# Fitting an antibody to a SnoaL-like protein

How does an antibody grip a surface where acidic, basic and oily side chains sit side by side? It has to cover the hydrophobic patches while finding partners for the polar groups it takes out of water. That is the problem posed by this site, mostly helices and loops, on a SnoaL-like domain-containing protein from Devosiaceae.

Target: MTQLIDVVRAYFRGIEQGDLNAVLDCYWDDAVQIEWPNRLKAKGDRRGIAQLAADFGKGRALLSRQSYEVERFAETANYVVVEVLWRGSLAMPVGKLAAGNEMVAHSSIAFDFRDGRITSQRNYDCFEEF

Starting antibody Fv: VH: EVQLVQSGAEVKKPGESLRISCKGSGYSFTSYGITWVRQMPGKGLEWMGRIQMKVLLTNYSPSFQGHVTISADKSISTAYLQWSSLKASDTAMYYCARPLNPSHGGLRYWGQGTLVTVSS VL: DIQMTQSPSSLSASVGDRVTITCRASQSIEKYLNWYQQKPGKAPKLLIYAASNLDSGVPSRFSGSGSGTDFTLTISSLQPEDFATYYCQQTYSTPLQTFGQGTKVEIK

Structure prediction before any mutation:
Amino acid sequence: MTQLIDVVRAYFRGIEQGDLNAVLDCYWDDAVQIEWPNRLKAKGDRRGIAQLAADFGKGRALLSRQSYEVERFAETANYVVVEVLWRGSLAMPVGKLAAGNEMVAHSSIAFDFRDGRITSQRNYDCFEEF
Amino acid sequence: EVQLVQSGAEVKKPGESLRISCKGSGYSFTSYGITWVRQMPGKGLEWMGRIQMKVLLTNYSPSFQGHVTISADKSISTAYLQWSSLKASDTAMYYCARPLNPSHGGLRYWGQGTLVTVSS
Amino acid sequence: DIQMTQSPSSLSASVGDRVTITCRASQSIEKYLNWYQQKPGKAPKLLIYAASNLDSGVPSRFSGSGSGTDFTLTISSLQPEDFATYYCQQTYSTPLQTFGQGTKVEIK
């Protein structure tokens, strides 16, 4: 028995482990990820699967390590929203933070599903000062 | 019905090239990756690698990195495993497999296997 | 690299026996553990995924338990068709989704 939250947890684990294959397996081919404007990405971003794959290495170049802690979630038949504490250990300086420092975000991430795979994702990322 | 049908058995000599195939049907081929598994005679199962079909991204076991190539042709729903130069130690049964779902990774669907025999 | 160690390597049992096979991971794999059955000349068959979920069509005499590093496959009452080799597999980390070395269940 697979709950939709388990797909979301597999998605986060794929990111934490740097496993693009595992990350892409969570999505349908036509899925869209939206990152709304935030302190790290002033204009936000909108990505399909090909762009998400192409950009995956950029996140890994910025961070030596990252983690997602799911603090709470709500799930319906084809929808999950999670509240997460995101931590990233920096591999290079960003803003006031030096390499080796931790960047922190308090995020809400909403996922729409079809047959147990993501069709749409919207990230609301509230970064602590950096 | 989900099916994975592999190409037939092969008898080869060391140094020859070989490509074996795994054709998927009964599902959206691009929605699931294909995993390759080796089983040497009398031995256990070895995870070789997999290919993700959306962008044809491959992952390899360190033991097989550089020794085999995994690829696919989405237009004919077929994954491939190939060697540019076979060795006698490549003698084995080779399976392709597809997972049940993305969250837990259980390989529910298996091809019938392709026996590759490499002898001088 | 996550190593998967099965115990025992082989066992002999009679029809009707309760059989227990264990699988130990070298680090926590949470519940990302699958069990397979393989008969000679056949492809492996998925029995259990995510440590404890029985796959469709698998008899209820099979059960799986465990999380973290220690996992168990149990056959509550061994049947003639259960004489086979059993493998565990972790799918927690990549690129290598390691199988255990196998446990052969033979007729006593």

Structures and binding effects alike come from computer predictions, with nothing measured. Numbering runs sequentially along each chain, not by an antibody scheme. Each mutant is made from, and compared with, the incumbent, the best design so far.

## 1. Light-chain 32 and 49

Q: Light-chain Y32 rests against target R13, and Y49 grazes target M1. How does Y to F at both positions alter recognition?

A: Predicted recognition worsens, with no reliable pose, so the starting design stays. Only the hydroxyls are removed, suggesting that at least one matters.

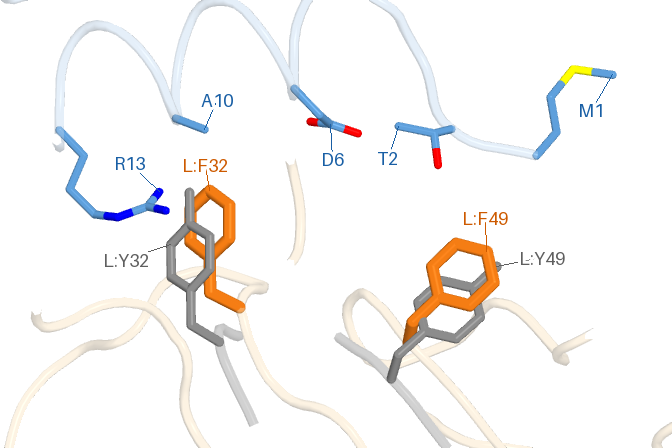
Light-chain Y to F at positions 32 and 49 near target M1 and R13, with old side chains gray, new ones orange and target residues blue. Here and below, any dashes link polar atoms that lie close in one sampled model; the discussion ignores those that don't recur across predictions.

## 2. Heavy-chain 50

Q: Heavy-chain R50 touches target N21 and forms a salt bridge with target D25. Does R to N at position 50 make a stronger partner?

A: Yes, a stronger predicted partner, and the new incumbent. N50 hydrogen-bonds to N21, and heavy-chain P102 gains contact with target V7. The salt bridge goes, along with polar contacts to target N21 and R13 elsewhere, so the contacts do not readily explain the gain.

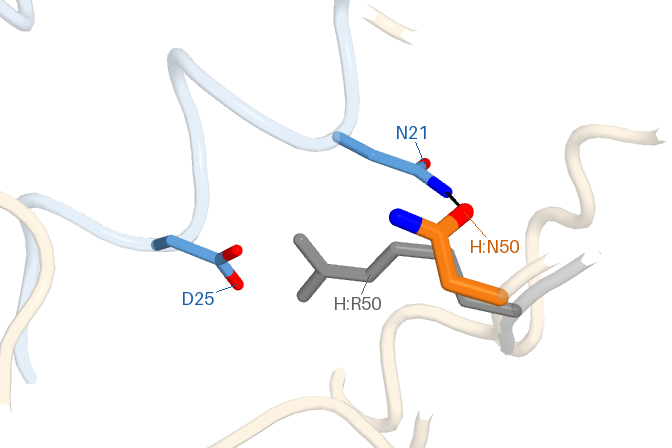
Heavy-chain R to N at position 50 beside target N21 and D25.

## 3. Heavy-chain 104, light-chain 32

Q: Heavy-chain H104 brushes target T2, while light-chain Y32 now lies against and hydrogen-bonds to target R13. Do H to G at position 104 and Y to M at position 32 damage the interface?

A: Yes, predicted binding suffers badly, and both edits are dropped. No dependable pose emerges. Methionine lacks the ring and hydroxyl that meet R13, and glycine may loosen CDR-H3.

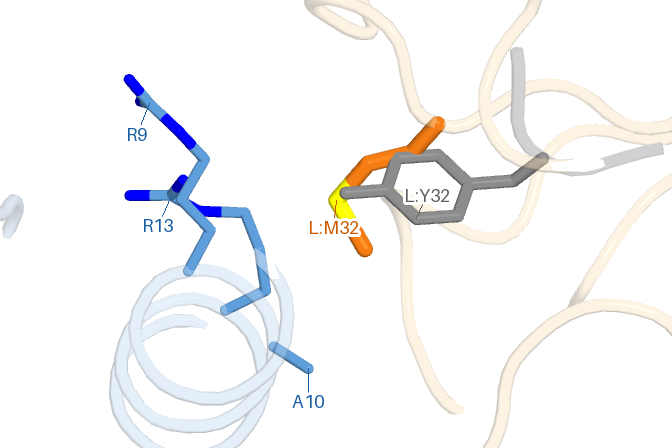
Light-chain Y to M at position 32 near target R9, A10 and R13.

## 4. Heavy-chain 32, 33 and 102

Q: Heavy-chain Y32 contacts target R117, G33 skims target D25, and P102 nestles against target V7, D25, C26 and R117. Are Y to D at position 32, G to Y at 33 and P to A at 102 beneficial?

A: No, they are predicted to be very detrimental and are discarded. The pose is uncertain. Tyrosine may not fit where glycine sits, and alanine gives up proline's rigidity.

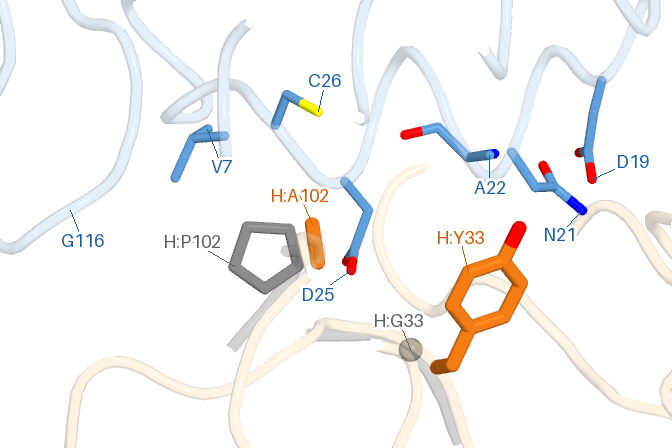
Heavy-chain P to A at position 102 and G to Y at 33 near target V7, D25 and C26.

## 5. Heavy-chain 50, 54 and 102

Q: Heavy-chain N50 hydrogen-bonds to target N21, and P102 sits as before. Heavy-chain K54 bonds to the target backbone at L24 and Y27 and pairs with target D29. With N to S at position 50, K to F at 54 and P to Y at 102, does the mutant hold on more tightly?

A: Seemingly not; its predicted grip loosens greatly, and the incumbent stays. No convincing pose forms. One likely cost is that phenylalanine cannot replace lysine's polar bonds.

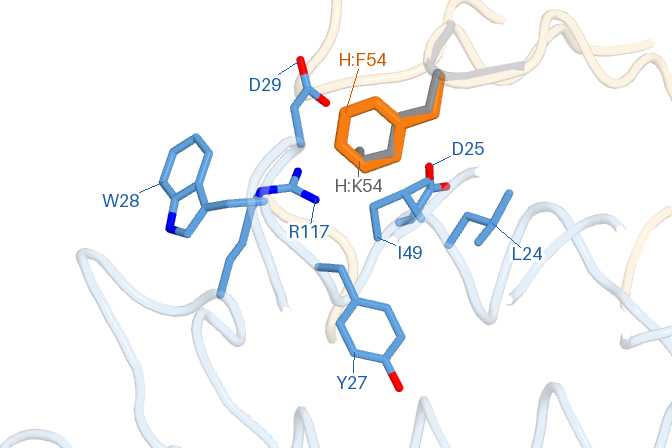
Heavy-chain K to F at position 54, overlaid on the earlier pose near target L24, Y27 and D29.

## 6. Heavy-chain 51, 102 and 103

Q: Heavy-chain I51 grazes target N21, P102 covers the patch around target C26, and S103 lies against target D6 and V7. Could I to N at position 51, P to A at 102 and S to R at 103 boost binding?

A: No, predicted binding drops sharply, and nothing is kept. The model cannot settle on a pose. Arginine may crowd the target's helix, though losing the proline could also be responsible.

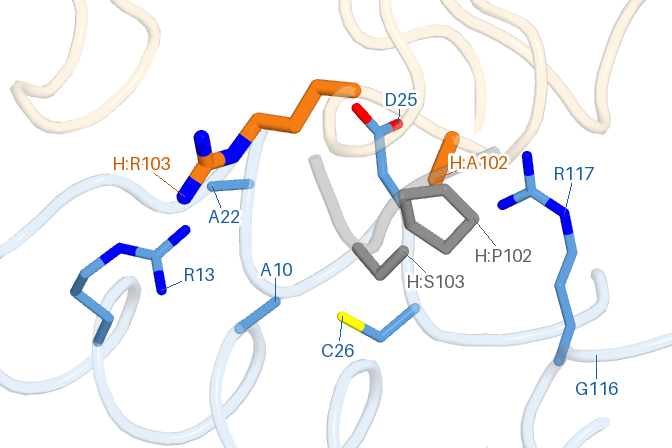
Heavy-chain S to R at position 103 and P to A at 102, overlaid on the earlier pose near target A10, R13 and C26.

## 7. Heavy-chain 58, light-chain 49

Q: Heavy-chain T58 brushes target N21, and light-chain Y49 now hydrogen-bonds to the backbone of target M1. How do T to Y at position 58 and Y to Q at position 49 alter recognition?

A: Predicted recognition worsens greatly, with no trustworthy pose, so both are dropped. Glutamine may fall short of M1, or the added ring may disturb CDR-H2.

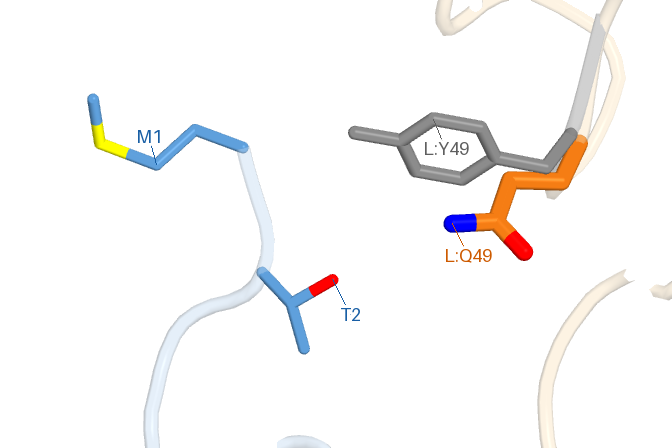
Light-chain Y to Q at position 49, overlaid on the earlier pose beside target M1 and T2.

## 8. Heavy-chain 31 and 51, light-chain 49

Q: Heavy-chain S31 touches target W28 and bonds through its backbone to target R117. Heavy-chain I51 skims target N21, and light-chain Y49 bonds to target M1. Do S to G at position 31, I to Y at 51 and Y to E at 49 make a stronger partner?

A: No, a far weaker predicted partner, and the incumbent stands. Without a reliable pose, blame is hard to assign, but this is another setback involving light-chain Y49.

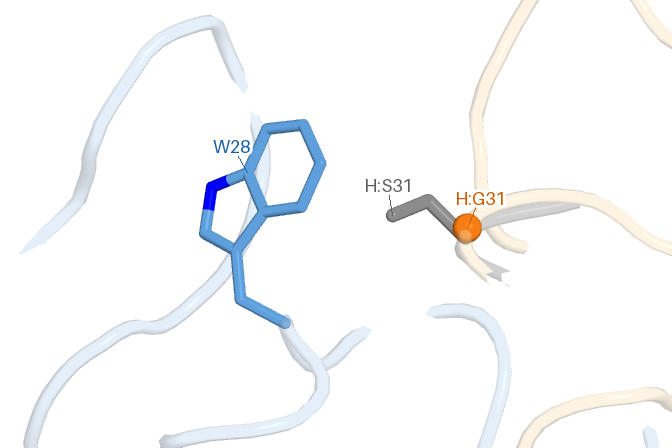
Heavy-chain S to G at position 31, overlaid on the earlier pose beside target W28.

## 9. Heavy-chain 101 and 103

Q: Heavy-chain N101 hydrogen-bonds to target T2, and S103 meets target D6 and V7. Do N to D at position 101 and S to A at 103 damage the interface?

A: No, they are predicted to benefit binding, and both join the incumbent. D101 keeps the bond and adds packing on T2, while A103 keeps both contacts. Heavy-chain S31 loses target W28. Aspartate may accept T2's hydrogen bond better, and a methyl may suit oily V7.

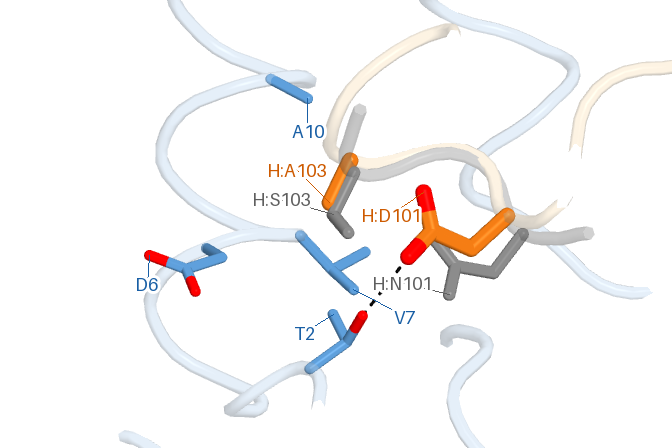
Heavy-chain S to A at position 103 and N to D at 101 near target T2, D6 and V7.

## 10. Heavy-chain 101 and 103

Q: Heavy-chain D101 holds target T2, and A103 rests on target D6 and V7. Are D to L at position 101 and A to H at 103 beneficial?

A: No, they are predicted to be strongly detrimental and are dropped. The pose becomes uncertain. Leucine's side chain cannot hydrogen-bond, and histidine may be too bulky here.

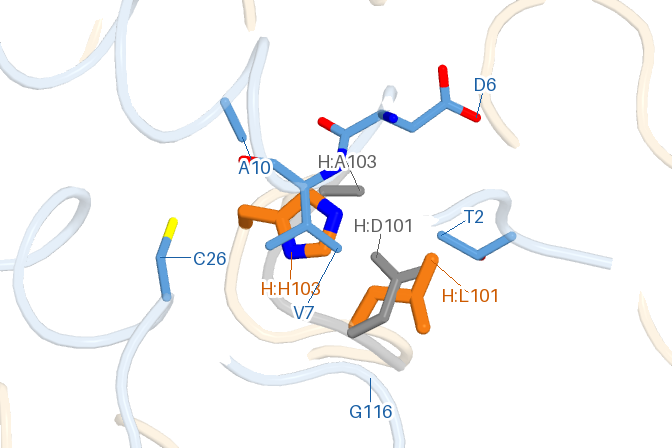
Heavy-chain A to H at position 103 and D to L at 101, overlaid on the earlier pose near target T2, D6 and V7.

## 11. Heavy-chain 30 and 31, light-chain 92

Q: Heavy-chain T30 hydrogen-bonds to target D29, and the S31 backbone to target R117. Light-chain Y92 leans on target R13 and bonds through its backbone to target Q17. With T to S at position 30, S to G at 31 and Y to L at 92, does the mutant hold on more tightly?

A: Seemingly not; its predicted grip is much looser, and the incumbent stays. G31 and L92 preserve their contacts, but S30 only grazes D29, making that lost bond the main suspect.

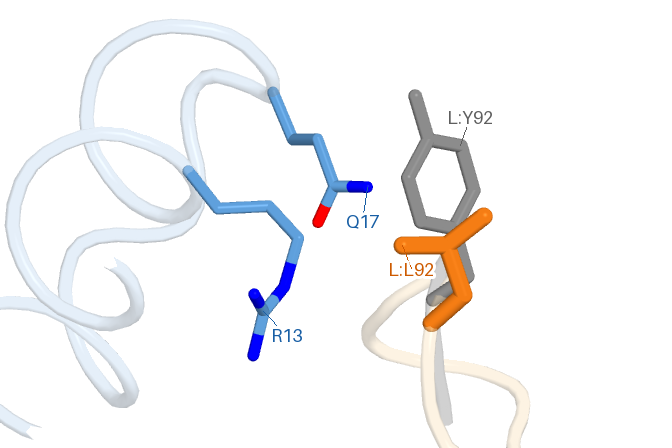
Light-chain Y to L at position 92 beside target R13 and Q17.

## 12. Heavy-chain 50 and 58, light-chain 93

Q: Heavy-chain N50 and T58 now only brush target N21, as light-chain S93 does target Q17. Could N to R at position 50, T to A at 58 and S to T at 93 boost binding?

A: Yes, predicted binding rises, and all three carry forward. R50 regains N21 and the salt bridge with target D25, while A58 and T93 remain marginal. Heavy-chain N59 bonds to N21 again, and heavy-chain V55 leaves target A53. Since removing this arginine helped in mutant 2, its value may depend on the surrounding residues.

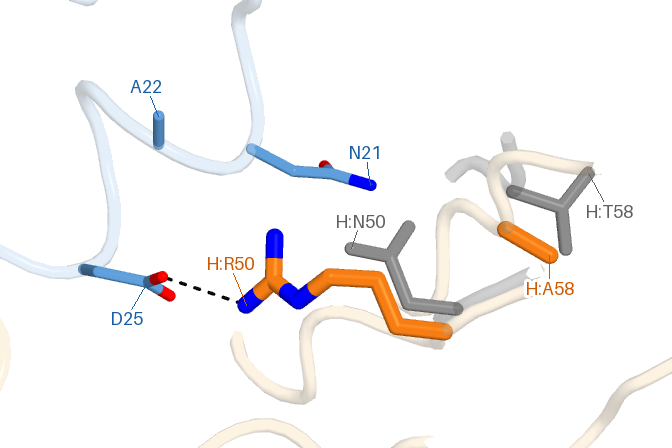
Heavy-chain N to R at position 50 and T to A at 58 near target N21 and D25.

## 13. Heavy-chain 31 and 99

Q: The heavy-chain S31 backbone bonds to target R117, while heavy-chain P99 has no steady target contact. How do S to G at position 31 and P to R at 99 alter recognition?

A: Predicted recognition is essentially unchanged, so the incumbent remains. G31 keeps the backbone bond. R99 forms a salt bridge with target D25, but heavy-chain H104 loses target D6, perhaps offsetting it.

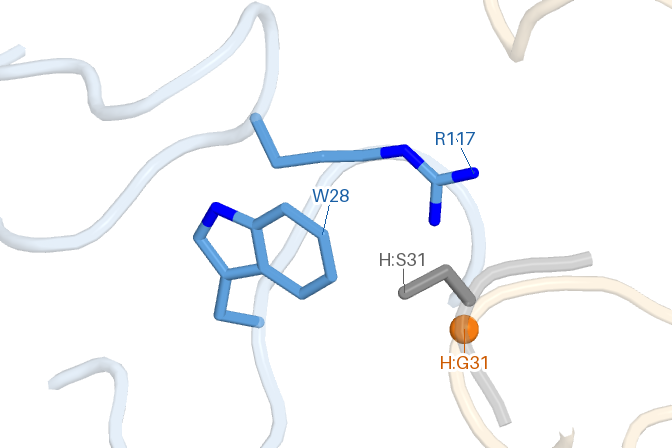
Heavy-chain S to G at position 31 near target W28 and R117.

## 14. Heavy-chain 28 and 32

Q: Heavy-chain S28 has no lasting target contact, and Y32 lies against target R117. Do S to G at position 28 and Y to V at 32 make a stronger partner?

A: No, an equivalent predicted partner, and neither edit is kept. G28 stays clear, and V32 only skims target D25 and R117. Heavy-chain K54 gains a bond to the target L24 backbone, and heavy-chain R98 replaces it near the like-charged R117. The ring appears dispensable here.

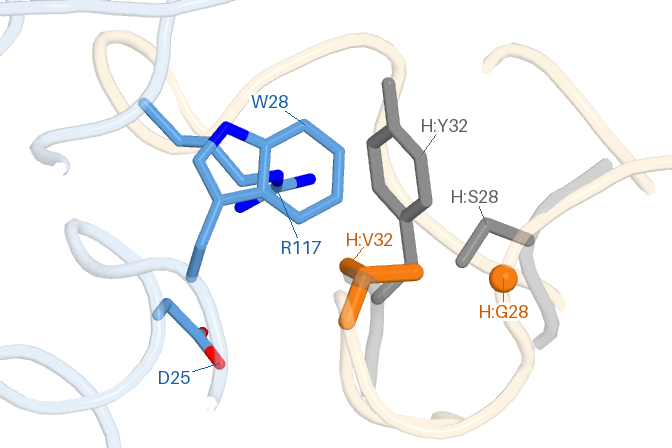
Heavy-chain Y to V at position 32 and S to G at 28 near target D25, W28 and R117.

## 15. Heavy-chain 103, light-chain 49 and 94

Q: Heavy-chain A103 meets target D6 and V7. Light-chain Y49 grazes target M1, while T94 bonds to target Q17 and D19 and touches target A22. Do A to D at position 103, Y to W at 49 and T to S at 94 damage the interface?

A: Yes, predicted binding suffers heavily, and all are discarded. No credible pose appears. Aspartate beside D6 invites repulsion, though the other edits may contribute.

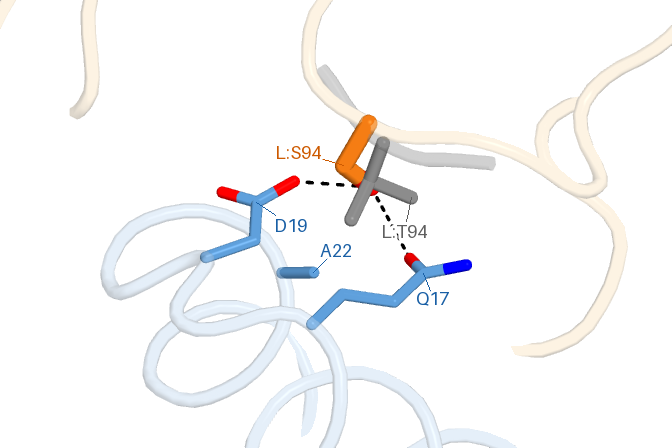
Light-chain T to S at position 94 near target Q17, D19 and A22.

## 16. Heavy-chain 31 and 105, light-chain 92

Q: The heavy-chain S31 backbone bonds to target R117, and G105 has no steady target contact. Light-chain Y92 leans on target R13, with backbone bonds to R13 and Q17. Are S to G at position 31, G to L at 105 and Y to L at 92 beneficial?

A: Yes, they are predicted to be beneficial and are kept. G31 retains its bond, and L92 retains the R13 packing and Q17 bond. Heavy-chain K54 gains a bond to the target L24 backbone, while light-chain T94 loses packing on target D19. L105 makes no steady contact but might stiffen its loop. G31 and L92 also appear in mutant 11, which adds to the suspicion on heavy-chain S30.

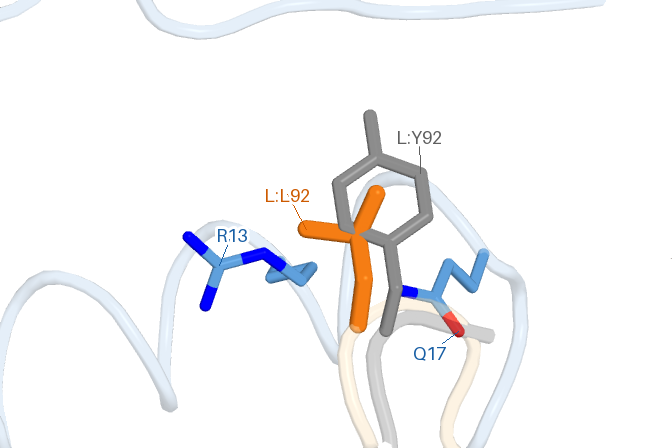
Light-chain Y to L at position 92 next to target R13 and Q17.

## What the target wants

Mutant 16 is the best overall, with a confident modelled interface and far better predicted binding than the start: VH: EVQLVQSGAEVKKPGESLRISCKGSGYSFTGYGITWVRQMPGKGLEWMGRIQMKVLLANYSPSFQGHVTISADKSISTAYLQWSSLKASDTAMYYCARPLDPAHLGLRYWGQGTLVTVSS VL: DIQMTQSPSSLSASVGDRVTITCRASQSIEKYLNWYQQKPGKAPKLLIYAASNLDSGVPSRFSGSGSGTDFTLTISSLQPEDFATYYCQQTLTTPLQTFGQGTKVEIK

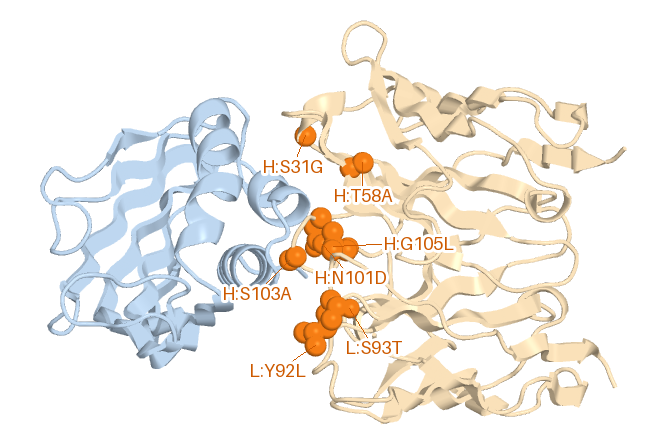
The final complex, with target pale blue, binder pale orange and side chains that differ from the start as orange spheres.

The predictions favor a compact heavy-chain CDR-H3 tip: a hydrogen-bond acceptor at 101 for target T2, proline at 102 against target V7 and C26, and a small residue at 103. Elsewhere on the heavy chain, they favor T30 bonding to target D29, K54 reaching the target backbone at L24 and Y27 and, in this background, R50 opposite target D25.

On the light chain, they favor Y32 against target R13, Y49 near target M1, and T94 bonding to target Q17 and D19. Light-chain 92 and heavy-chain 31 tolerate change, probably because their hydrogen bonds use the backbone.

They disfavor bulk or charge at heavy-chain 103 and replacing heavy-chain P102 or light-chain Y32 and Y49. Those edits always come with others, so each warning remains an inference.